The target is a plasmid stabilization system protein of the RelE/ParE family, from Bacillota. The site is mostly helical, with an acidic stretch beside a hydrophobic patch.

Target sequence: MESKWGYQLTQKADADLDDIVGYIAVELANPKAAPDFVDKLQGAIEEARSFPESGSLVVNEFVPNTEIRKKLVGNYIMYYLPDFDEKMIFVLRIIYGRRNMDEILRQLNV

The starting binder is an antibody Fv: VH: QVQLVQSGAEVKKPGSSVKVSCKASGYEFKVHAIHWVRQAPGQGLEWMGIIGVFGGRLYYNQRFKGRVTITADESTSTAYMELSSLRSEDTAVYYCARGLGYSSYIDYWGQGTLVTVSS VL: DIVMTQTPLSLSVTPGQPASISCRSSQSLLYDNGKTYLHWYLQKPGQSPQLLIYKASNRFSGVPDRFSGSGSGTDFTLKISRVEAEDVGVYYCMQSLEKPHTFGQGTKLEIK

A model of the two together, with the target as the first chain:
Amino acid sequence: MESKWGYQLTQKADADLDDIVGYIAVELANPKAAPDFVDKLQGAIEEARSFPESGSLVVNEFVPNTEIRKKLVGNYIMYYLPDFDEKMIFVLRIIYGRRNMDEILRQLNV
Amino acid sequence: QVQLVQSGAEVKKPGSSVKVSCKASGYEFKVHAIHWVRQAPGQGLEWMGIIGVFGGRLYYNQRFKGRVTITADESTSTAYMELSSLRSEDTAVYYCARGLGYSSYIDYWGQGTLVTVSS
Amino acid sequence: DIVMTQTPLSLSVTPGQPASISCRSSQSLLYDNGKTYLHWYLQKPGQSPQLLIYKASNRFSGVPDRFSGSGSGTDFTLKISRVEAEDVGVYYCMQSLEKPHTFGQGTKLEIK
Repeated sequence: MESKWGYQLTQKADADLDDIVGYIAVELANPKAAPDFVDKLQGAIEEARSFPESGSLVVNEFVPNTEIRKKLVGNYIMYYLPDFDEKMIFVLRIIYGRRNMDEILRQLNV
Repeated sequence: QVQLVQSGAEVKKPGSSVKVSCKASGYEFKVHAIHWVRQAPGQGLEWMGIIGVFGGRLYYNQRFKGRVTITADESTSTAYMELSSLRSEDTAVYYCARGLGYSSYIDYWGQGTLVTVSS
Repeated sequence: DIVMTQTPLSLSVTPGQPASISCRSSQSLLYDNGKTYLHWYLQKPGQSPQLLIYKASNRFSGVPDRFSGSGSGTDFTLKISRVEAEDVGVYYCMQSLEKPHTFGQGTKLEIK
């Protein structure tokens, strides 16, 4: 009997999502691609809620506590942190493909 | 054409509740957020809360202290705002409005619903 | 909460003349993604608000090019290069950087 974890987008992840949806729906004028992206993101979040450690660990010397995980969402990567004490998935960022992740991840952690 | 059509005007007594509906059309409902904003007669705009891009993600302005309940029904593309424990100062026009996600700007507004609270 | 302060609160303009409305926020609206979460709305008499400018300087679809927005950080300006009769109404700035989202108190524009 497995209950799904909660989830929450950080303020940065909410801004990332808004920028992505706005880019696809408004700037690219692609009405099908925006809901398809949202569906894929929702699927990735639901999978993490059921299997908190299903995403790949982010192995990075700039993130000394490597509990951050990632999942692919189309051309984007969802970075998330499972919190086992609260049974929460914290979506930290949603970033386009193969950017320099060291710099972005440094901004996520203190 | 993006449209937000709200339910009609209501007259309510203090202490009661009101539920305003907002039917969206012309776009994919789950892709955009719905904000609720009110405007008392002769006054400015007051942001009440938002239901997010996935549905179910919510934020309520703490000024309303749990009197506001925002819901959405994706199958009918309709959002709802319920305000309970009404007071005379809750007399206002209540707007629903579409947002581009959870943290972005409002682009289209409903026509407004006047709620009058009087004894 | 981020406080939004507009000046002036009302203004009376001869048709064809320019108008300028200022909005100041209690903290920076520039986010670390390089975007500024400040927006301008017009509420014409008896109507719902309508979007004019989003993210400080982007003109919304269908908005005449006599409207322009500028500024960054905490200080923002909406300009109308030549005021027309249809521009009468109340102008609001709004921030969407943080929740609750907040509006300025409004600037009423009238024709002399």

All structures and binding effects here come from computation, and none from measurement. H: and L: mark the binder's heavy and light chains, unprefixed residues are the target's, and numbering runs sequentially along each chain. Each design is built on and compared with the best so far, called the template.

Q: L:Y31 lies against Q11, K12 and A15 and hydrogen-bonds to the K12 backbone, while L:K35 forms a salt bridge with D19. Is L:Y31F + L:K35H predicted to bind worse than the start?

A: No, better, and it becomes the template. L:F31 keeps the packing without the hydroxyl's bond, and L:H35 hydrogen-bonds to D19, which L:N33 releases. The ring may matter more than its hydroxyl, though neither replacement can be credited alone.

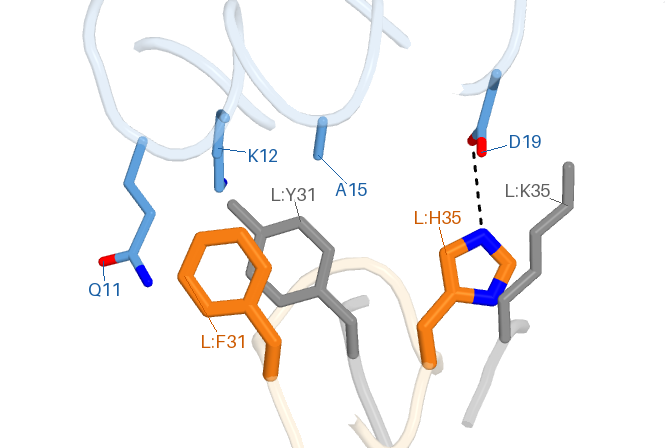
L:Y31F + L:K35H with Q11, K12, A15 and D19, showing old side chains in gray, new ones in orange and target residues in blue. Only one of the repeated predictions is pictured each time, with dashes for its possible hydrogen bonds; a bond that most other predictions lack is treated as absent in the text.

Q: H:F54 touches L17, L41 and Q42, and H:S103 makes a backbone hydrogen bond with D18. How does H:F54Y + H:S103R change binding?

A: It erodes predicted binding. H:Y54 meets L17 and V38, and H:R103 adds a bond to the Q11 backbone, but H:S104 loses its bond to D18 and the light chain's packing on K12 disappears. A hydroxyl may suit the hydrophobic patch poorly, or arginine may disturb its neighbours.

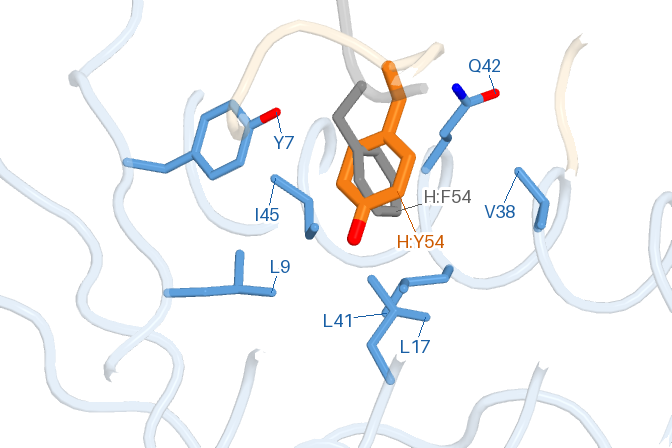
H:F54Y with L17, V38, L41 and Q42.

Q: H:F54 sits on L17, L41 and Q42, and L:D32 rests against K12. Should we expect H:F54L + L:D32E to leave binding intact, or change it?

A: Leave it intact, by prediction, so the template stays. H:L54 keeps those partners and adds L9, I45 and a backbone bond with Y7. L:E32 forms a salt bridge with K12, while L:K55 loses its own with D19. Both replacements conserve chemical character, and gains may offset losses.

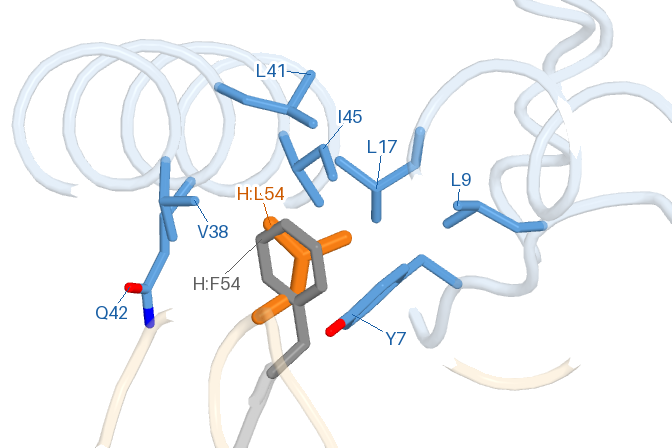
H:F54L with Y7, L9, L17, L41, Q42 and I45.

Q: H:E28 leans on P35, and H:G101 only grazes D18. Is H:E28N + H:G101L favourable or unfavourable for binding?

A: Unfavourable, as modelled. H:N28 still meets P35 and H:L101 reaches V21, so the contacts do not explain the loss. Perhaps the CDR-H3 loop needs glycine's small size or backbone freedom.

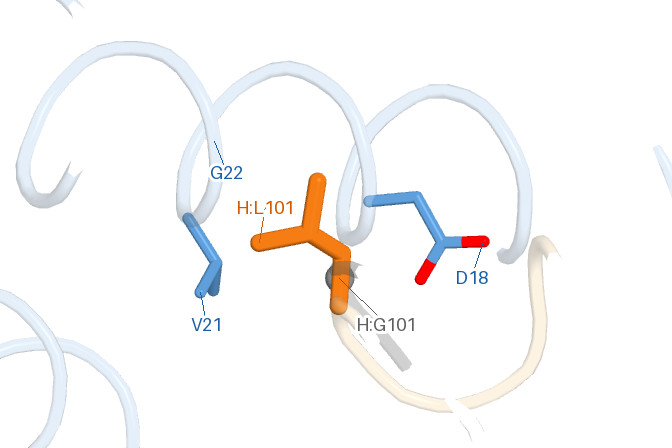
H:G101L with D18, V21 and G22.

Q: Could H:E28D, which shortens the acid resting on P35, give the binder a tighter hold?

A: No, the predicted hold stays similar, and the template is unchanged. H:D28 also rests on P35, suggesting that this contact does not need glutamate's extra length.

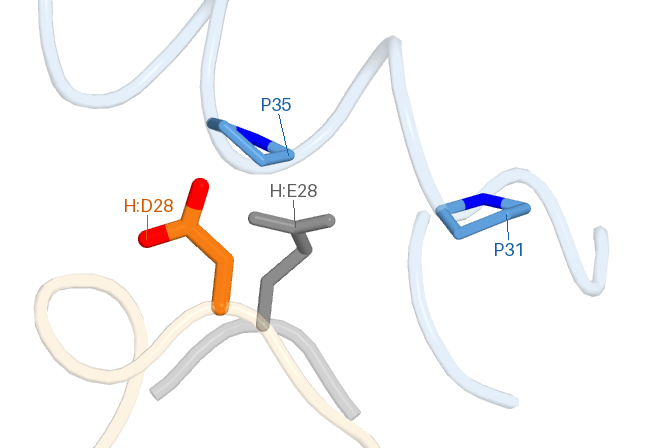
H:E28D with P31 and P35.

Q: H:E28 contacts P35, and H:V53 contacts V38. How does H:E28R + H:V53P alter the interaction?

A: The computed interaction is greatly diminished. The binder cannot be placed reliably, so there are no new contacts to read. Proline might distort CDR-H2 next to H:F54, or the charge reversal might be costly.

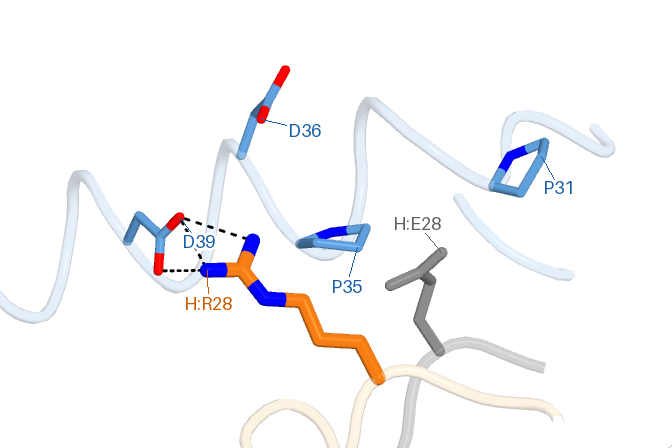
H:E28R with P31, P35, D36 and D39.

Q: H:Y102 packs against L17 and makes a backbone hydrogen bond with D18. Is the H:Y102W design worse at binding than the template?

A: No, it is predicted to be better, and becomes the template. H:W102 keeps the D18 bond and now lies against D14, hydrogen-bonding to it as well. The broader indole ring probably fits this surface better while leaving the backbone in place.

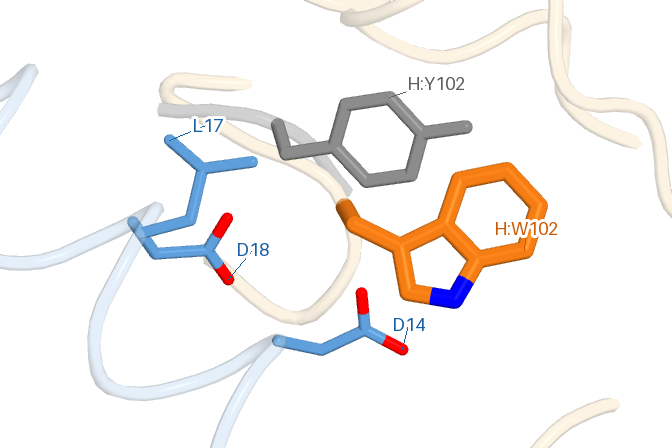
H:Y102W with D14, L17 and D18.

Q: H:S103 meets D18 through a backbone hydrogen bond. What does H:S103R alone do to binding?

A: It sharply erodes predicted binding. H:R103 retains that bond and adds one to the Q11 backbone, but L:L97 loses its backbone bond with Q11. The long side chain seems to intrude where the light chain meets the target, so even beside acids a positive charge need not help.

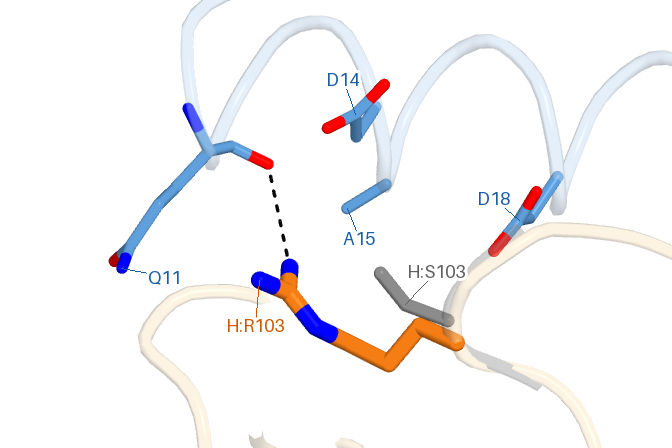
H:S103R with Q11, D14, A15 and D18.

Q: H:G101 hardly reaches D18. Should we expect H:G101R to preserve binding, or change it?

A: Change it, much for the worse, in the prediction. No dependable arrangement of the complex emerges. Together with the earlier leucine design, this suggests that the loop has little tolerance for bulk here.

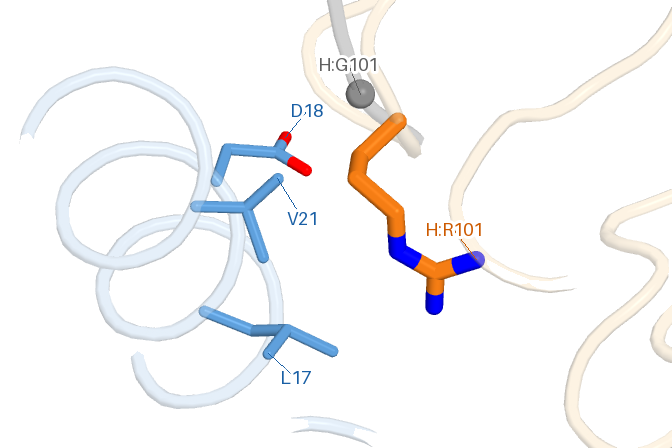
H:G101R with L17, D18 and V21.

Q: With H:E28 on P35 and H:V53 on V38, is H:E28D + H:V53L favourable or unfavourable?

A: Neither; it looks neutral in the model and is not carried forward. H:D28 stays on P35, while H:L53 finds no lasting partner. The valine's contact with V38 therefore seems dispensable.

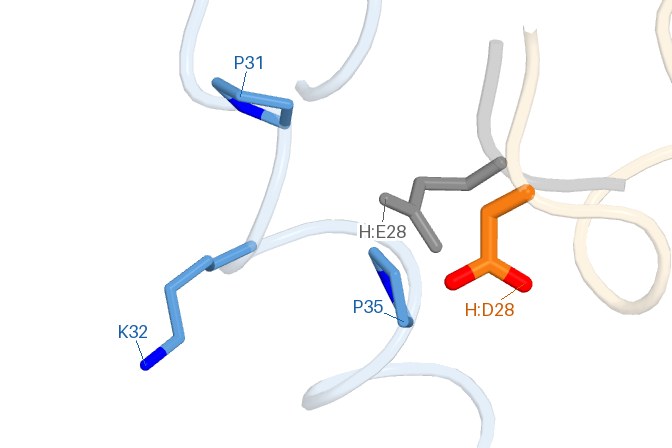
H:E28D with P31, K32 and P35.

Q: L:D32 packs against K12 and forms a salt bridge with it, while L:N33 just brushes A15 and D19. Could L:D32L + L:N33V tighten the hold?

A: No, the predicted hold is far looser, and the binder's position becomes uncertain. Leucine cannot pair with the charge of K12, and two nonpolar side chains probably suit this polar surface badly.

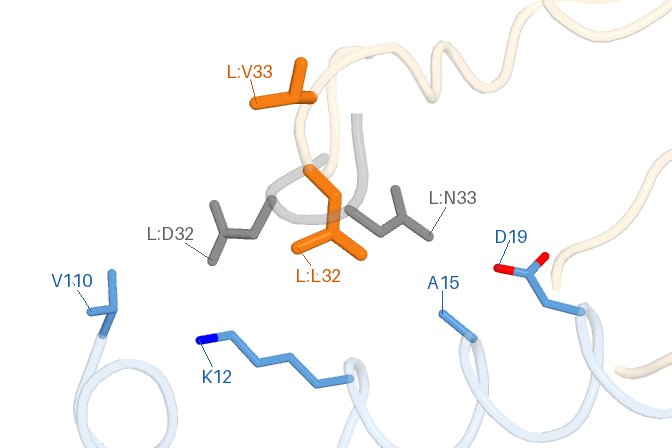
L:D32L + L:N33V laid onto the template's pose, with K12, A15 and D19.

Q: H:W102 lies on D14, hydrogen-bonds to it, and has a backbone bond with D18. How does H:W102R alter the interaction?

A: The modelled interaction is much diminished. H:R102 still touches D14, but its backbone bond moves from D18 to D14, and L:N33 regains a bond to D19. A flexible cation apparently cannot seat the loop as an aromatic ring does.

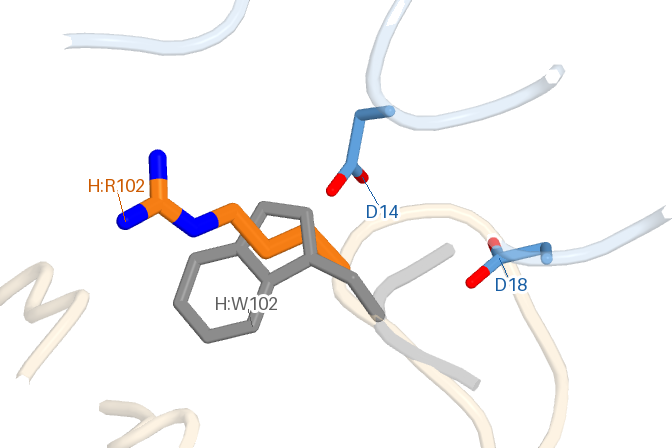
H:W102R with D14 and D18.

Q: H:W102 engages D14, and both it and H:S103 make backbone bonds with D18. Is H:W102E + H:S103R worse at binding than the template?

A: Yes, far worse by prediction. The D18 bonds survive, but H:E102 puts a negative charge near D14, and H:R103 again reaches the Q11 backbone as L:L97 lets go. H:K30 also leaves P35. Repulsion plausibly contributes, although the arginine alone is already very costly.

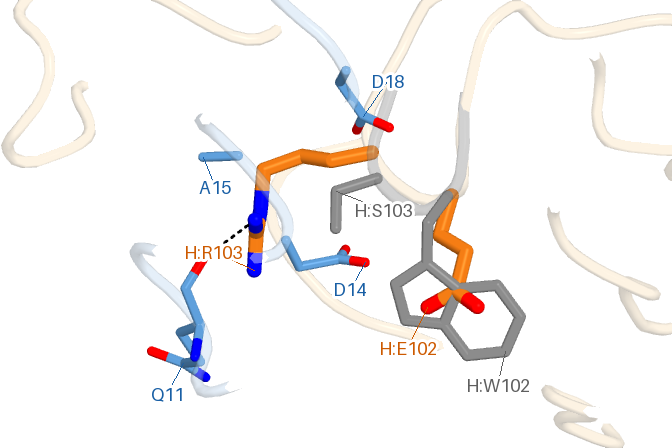
H:W102E + H:S103R with Q11, D14, A15 and D18.

Q: H:E28 touches P35, and L:H35 hydrogen-bonds to D19. How, briefly, does H:E28Y + L:H35Y change binding?

A: It erodes computed binding. H:Y28 covers P31 as well as P35, and H:S103 gains a bond to D18. However, L:Y35 merely rests on D19, and L:K55 loses its salt bridge there. Losing polar partners for D19 may outweigh the additions.

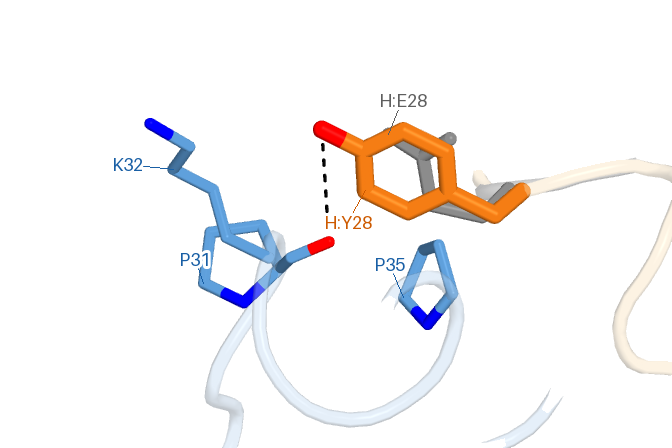
H:E28Y with P31, K32 and P35.

Q: H:V31 sits against A34 and P35, and L:F31 against Q11, K12 and A15. Should we expect H:V31K + L:F31D to leave binding intact, or change it?

A: Change it, with a large predicted loss and no trustworthy picture of the complex. Both replacements put charges where nonpolar side chains meet the target, and stripping water from those charges is probably expensive.

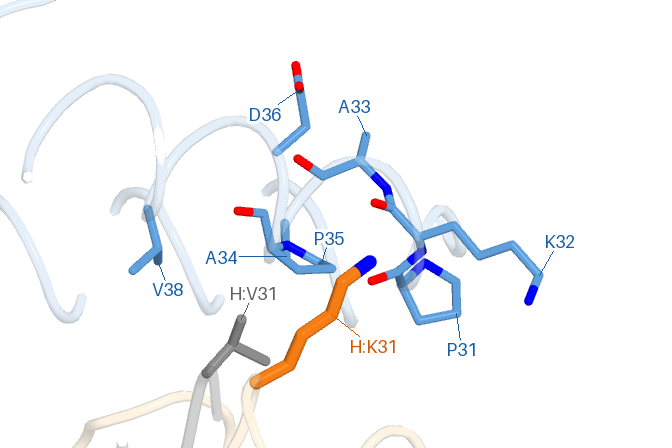
H:V31K laid onto the template's pose, with A34, P35 and V38.

Q: Neither H:A33 nor L:H101 touches the target consistently. Is H:A33S + L:H101Q favourable or unfavourable?

A: Favourable, as predicted, and this design becomes the template. Neither new residue makes a lasting contact, and H:W102 loses its hydrogen bond to D14, so the contacts do not account for the gain. An indirect effect on loop shape is possible.

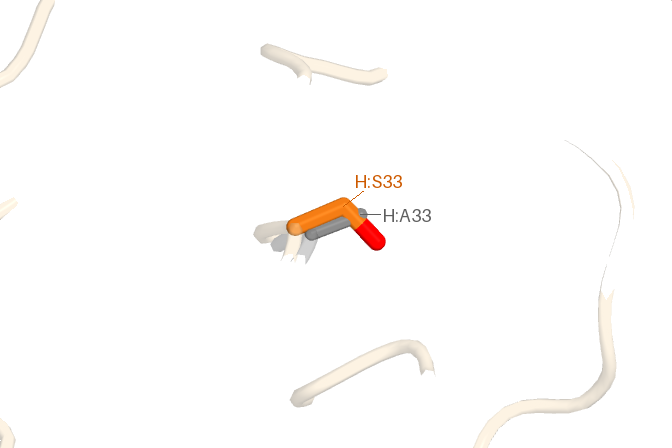
H:A33S, with no target residue near enough to be drawn.

Q: H:F54 now nestles among L17, V38, L41, Q42 and I45, and L:H35 hydrogen-bonds to D19. Could H:F54Y + L:H35R give a tighter hold?

A: No, a looser one is predicted. L:R35 forms a salt bridge with D19, but H:Y54 keeps only L17 and V38. Tyrosine shows the same limited packing as before, hinting that its hydroxyl is unwelcome, though it is never tested alone.

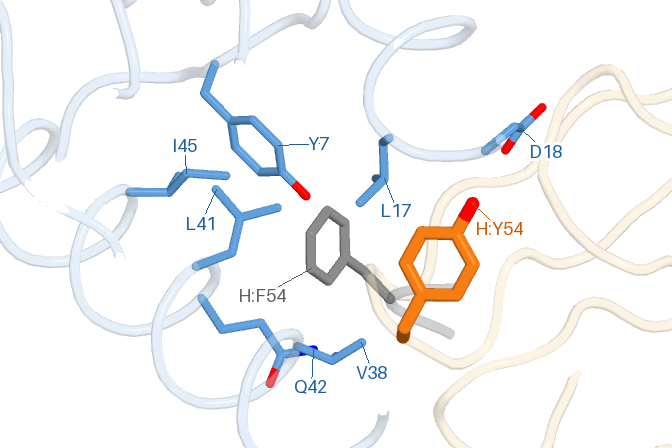
H:F54Y with L17, V38, L41, Q42 and I45.

The best design carries L:Y31F + L:K35H + H:Y102W + H:A33S + L:H101Q. It is predicted to bind far better than the start, with moderate confidence in the modelled interface.

Final sequence: VH: QVQLVQSGAEVKKPGSSVKVSCKASGYEFKVHSIHWVRQAPGQGLEWMGIIGVFGGRLYYNQRFKGRVTITADESTSTAYMELSSLRSEDTAVYYCARGLGWSSYIDYWGQGTLVTVSS VL: DIVMTQTPLSLSVTPGQPASISCRSSQSLLFDNGHTYLHWYLQKPGQSPQLLIYKASNRFSGVPDRFSGSGSGTDFTLKISRVEAEDVGVYYCMQSLEKPQTFGQGTKLEIK

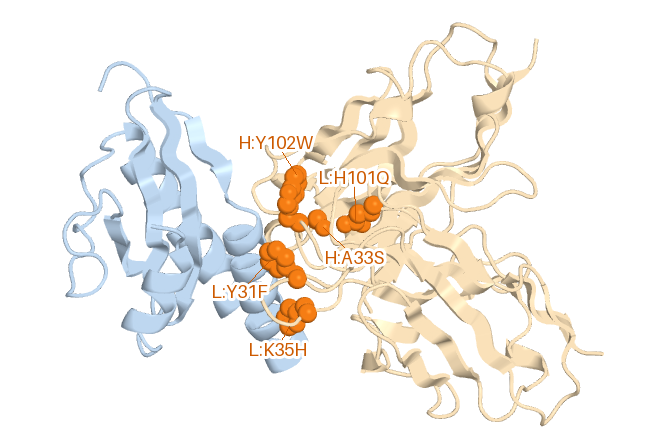
The final complex, with the target in pale blue, the binder in pale orange and side chains that differ from the start as orange spheres.

What does this target want from a binder? At D14 and D18, the predictions favour fit and backbone hydrogen bonds over added positive charge: H:W102 between the small H:G101 and H:S103, with H:R57 already pairing with D14. The patch of L17, V38, L41 and I45 suits a nonpolar side chain such as H:F54, with leucine apparently tolerated. H:V31 and L:F31 supply further nonpolar packing, at P35 and from Q11 to A15. Around these, the favoured design matches charged residues with polar partners: L:D32 for K12, L:H35 and L:K55 for D19, and H:K30 for D39. H:S33 and L:Q101 are favoured as a pair, without steady target contact.

The predictions argue most directly against arginine in place of H:G101, H:W102 or H:S103. With less certainty, because the replacements come in pairs, they also discourage an acid facing D14, tyrosine for H:F54, proline for H:V53, charges in place of H:V31 and L:F31, and removing the polar partners of K12 and D19.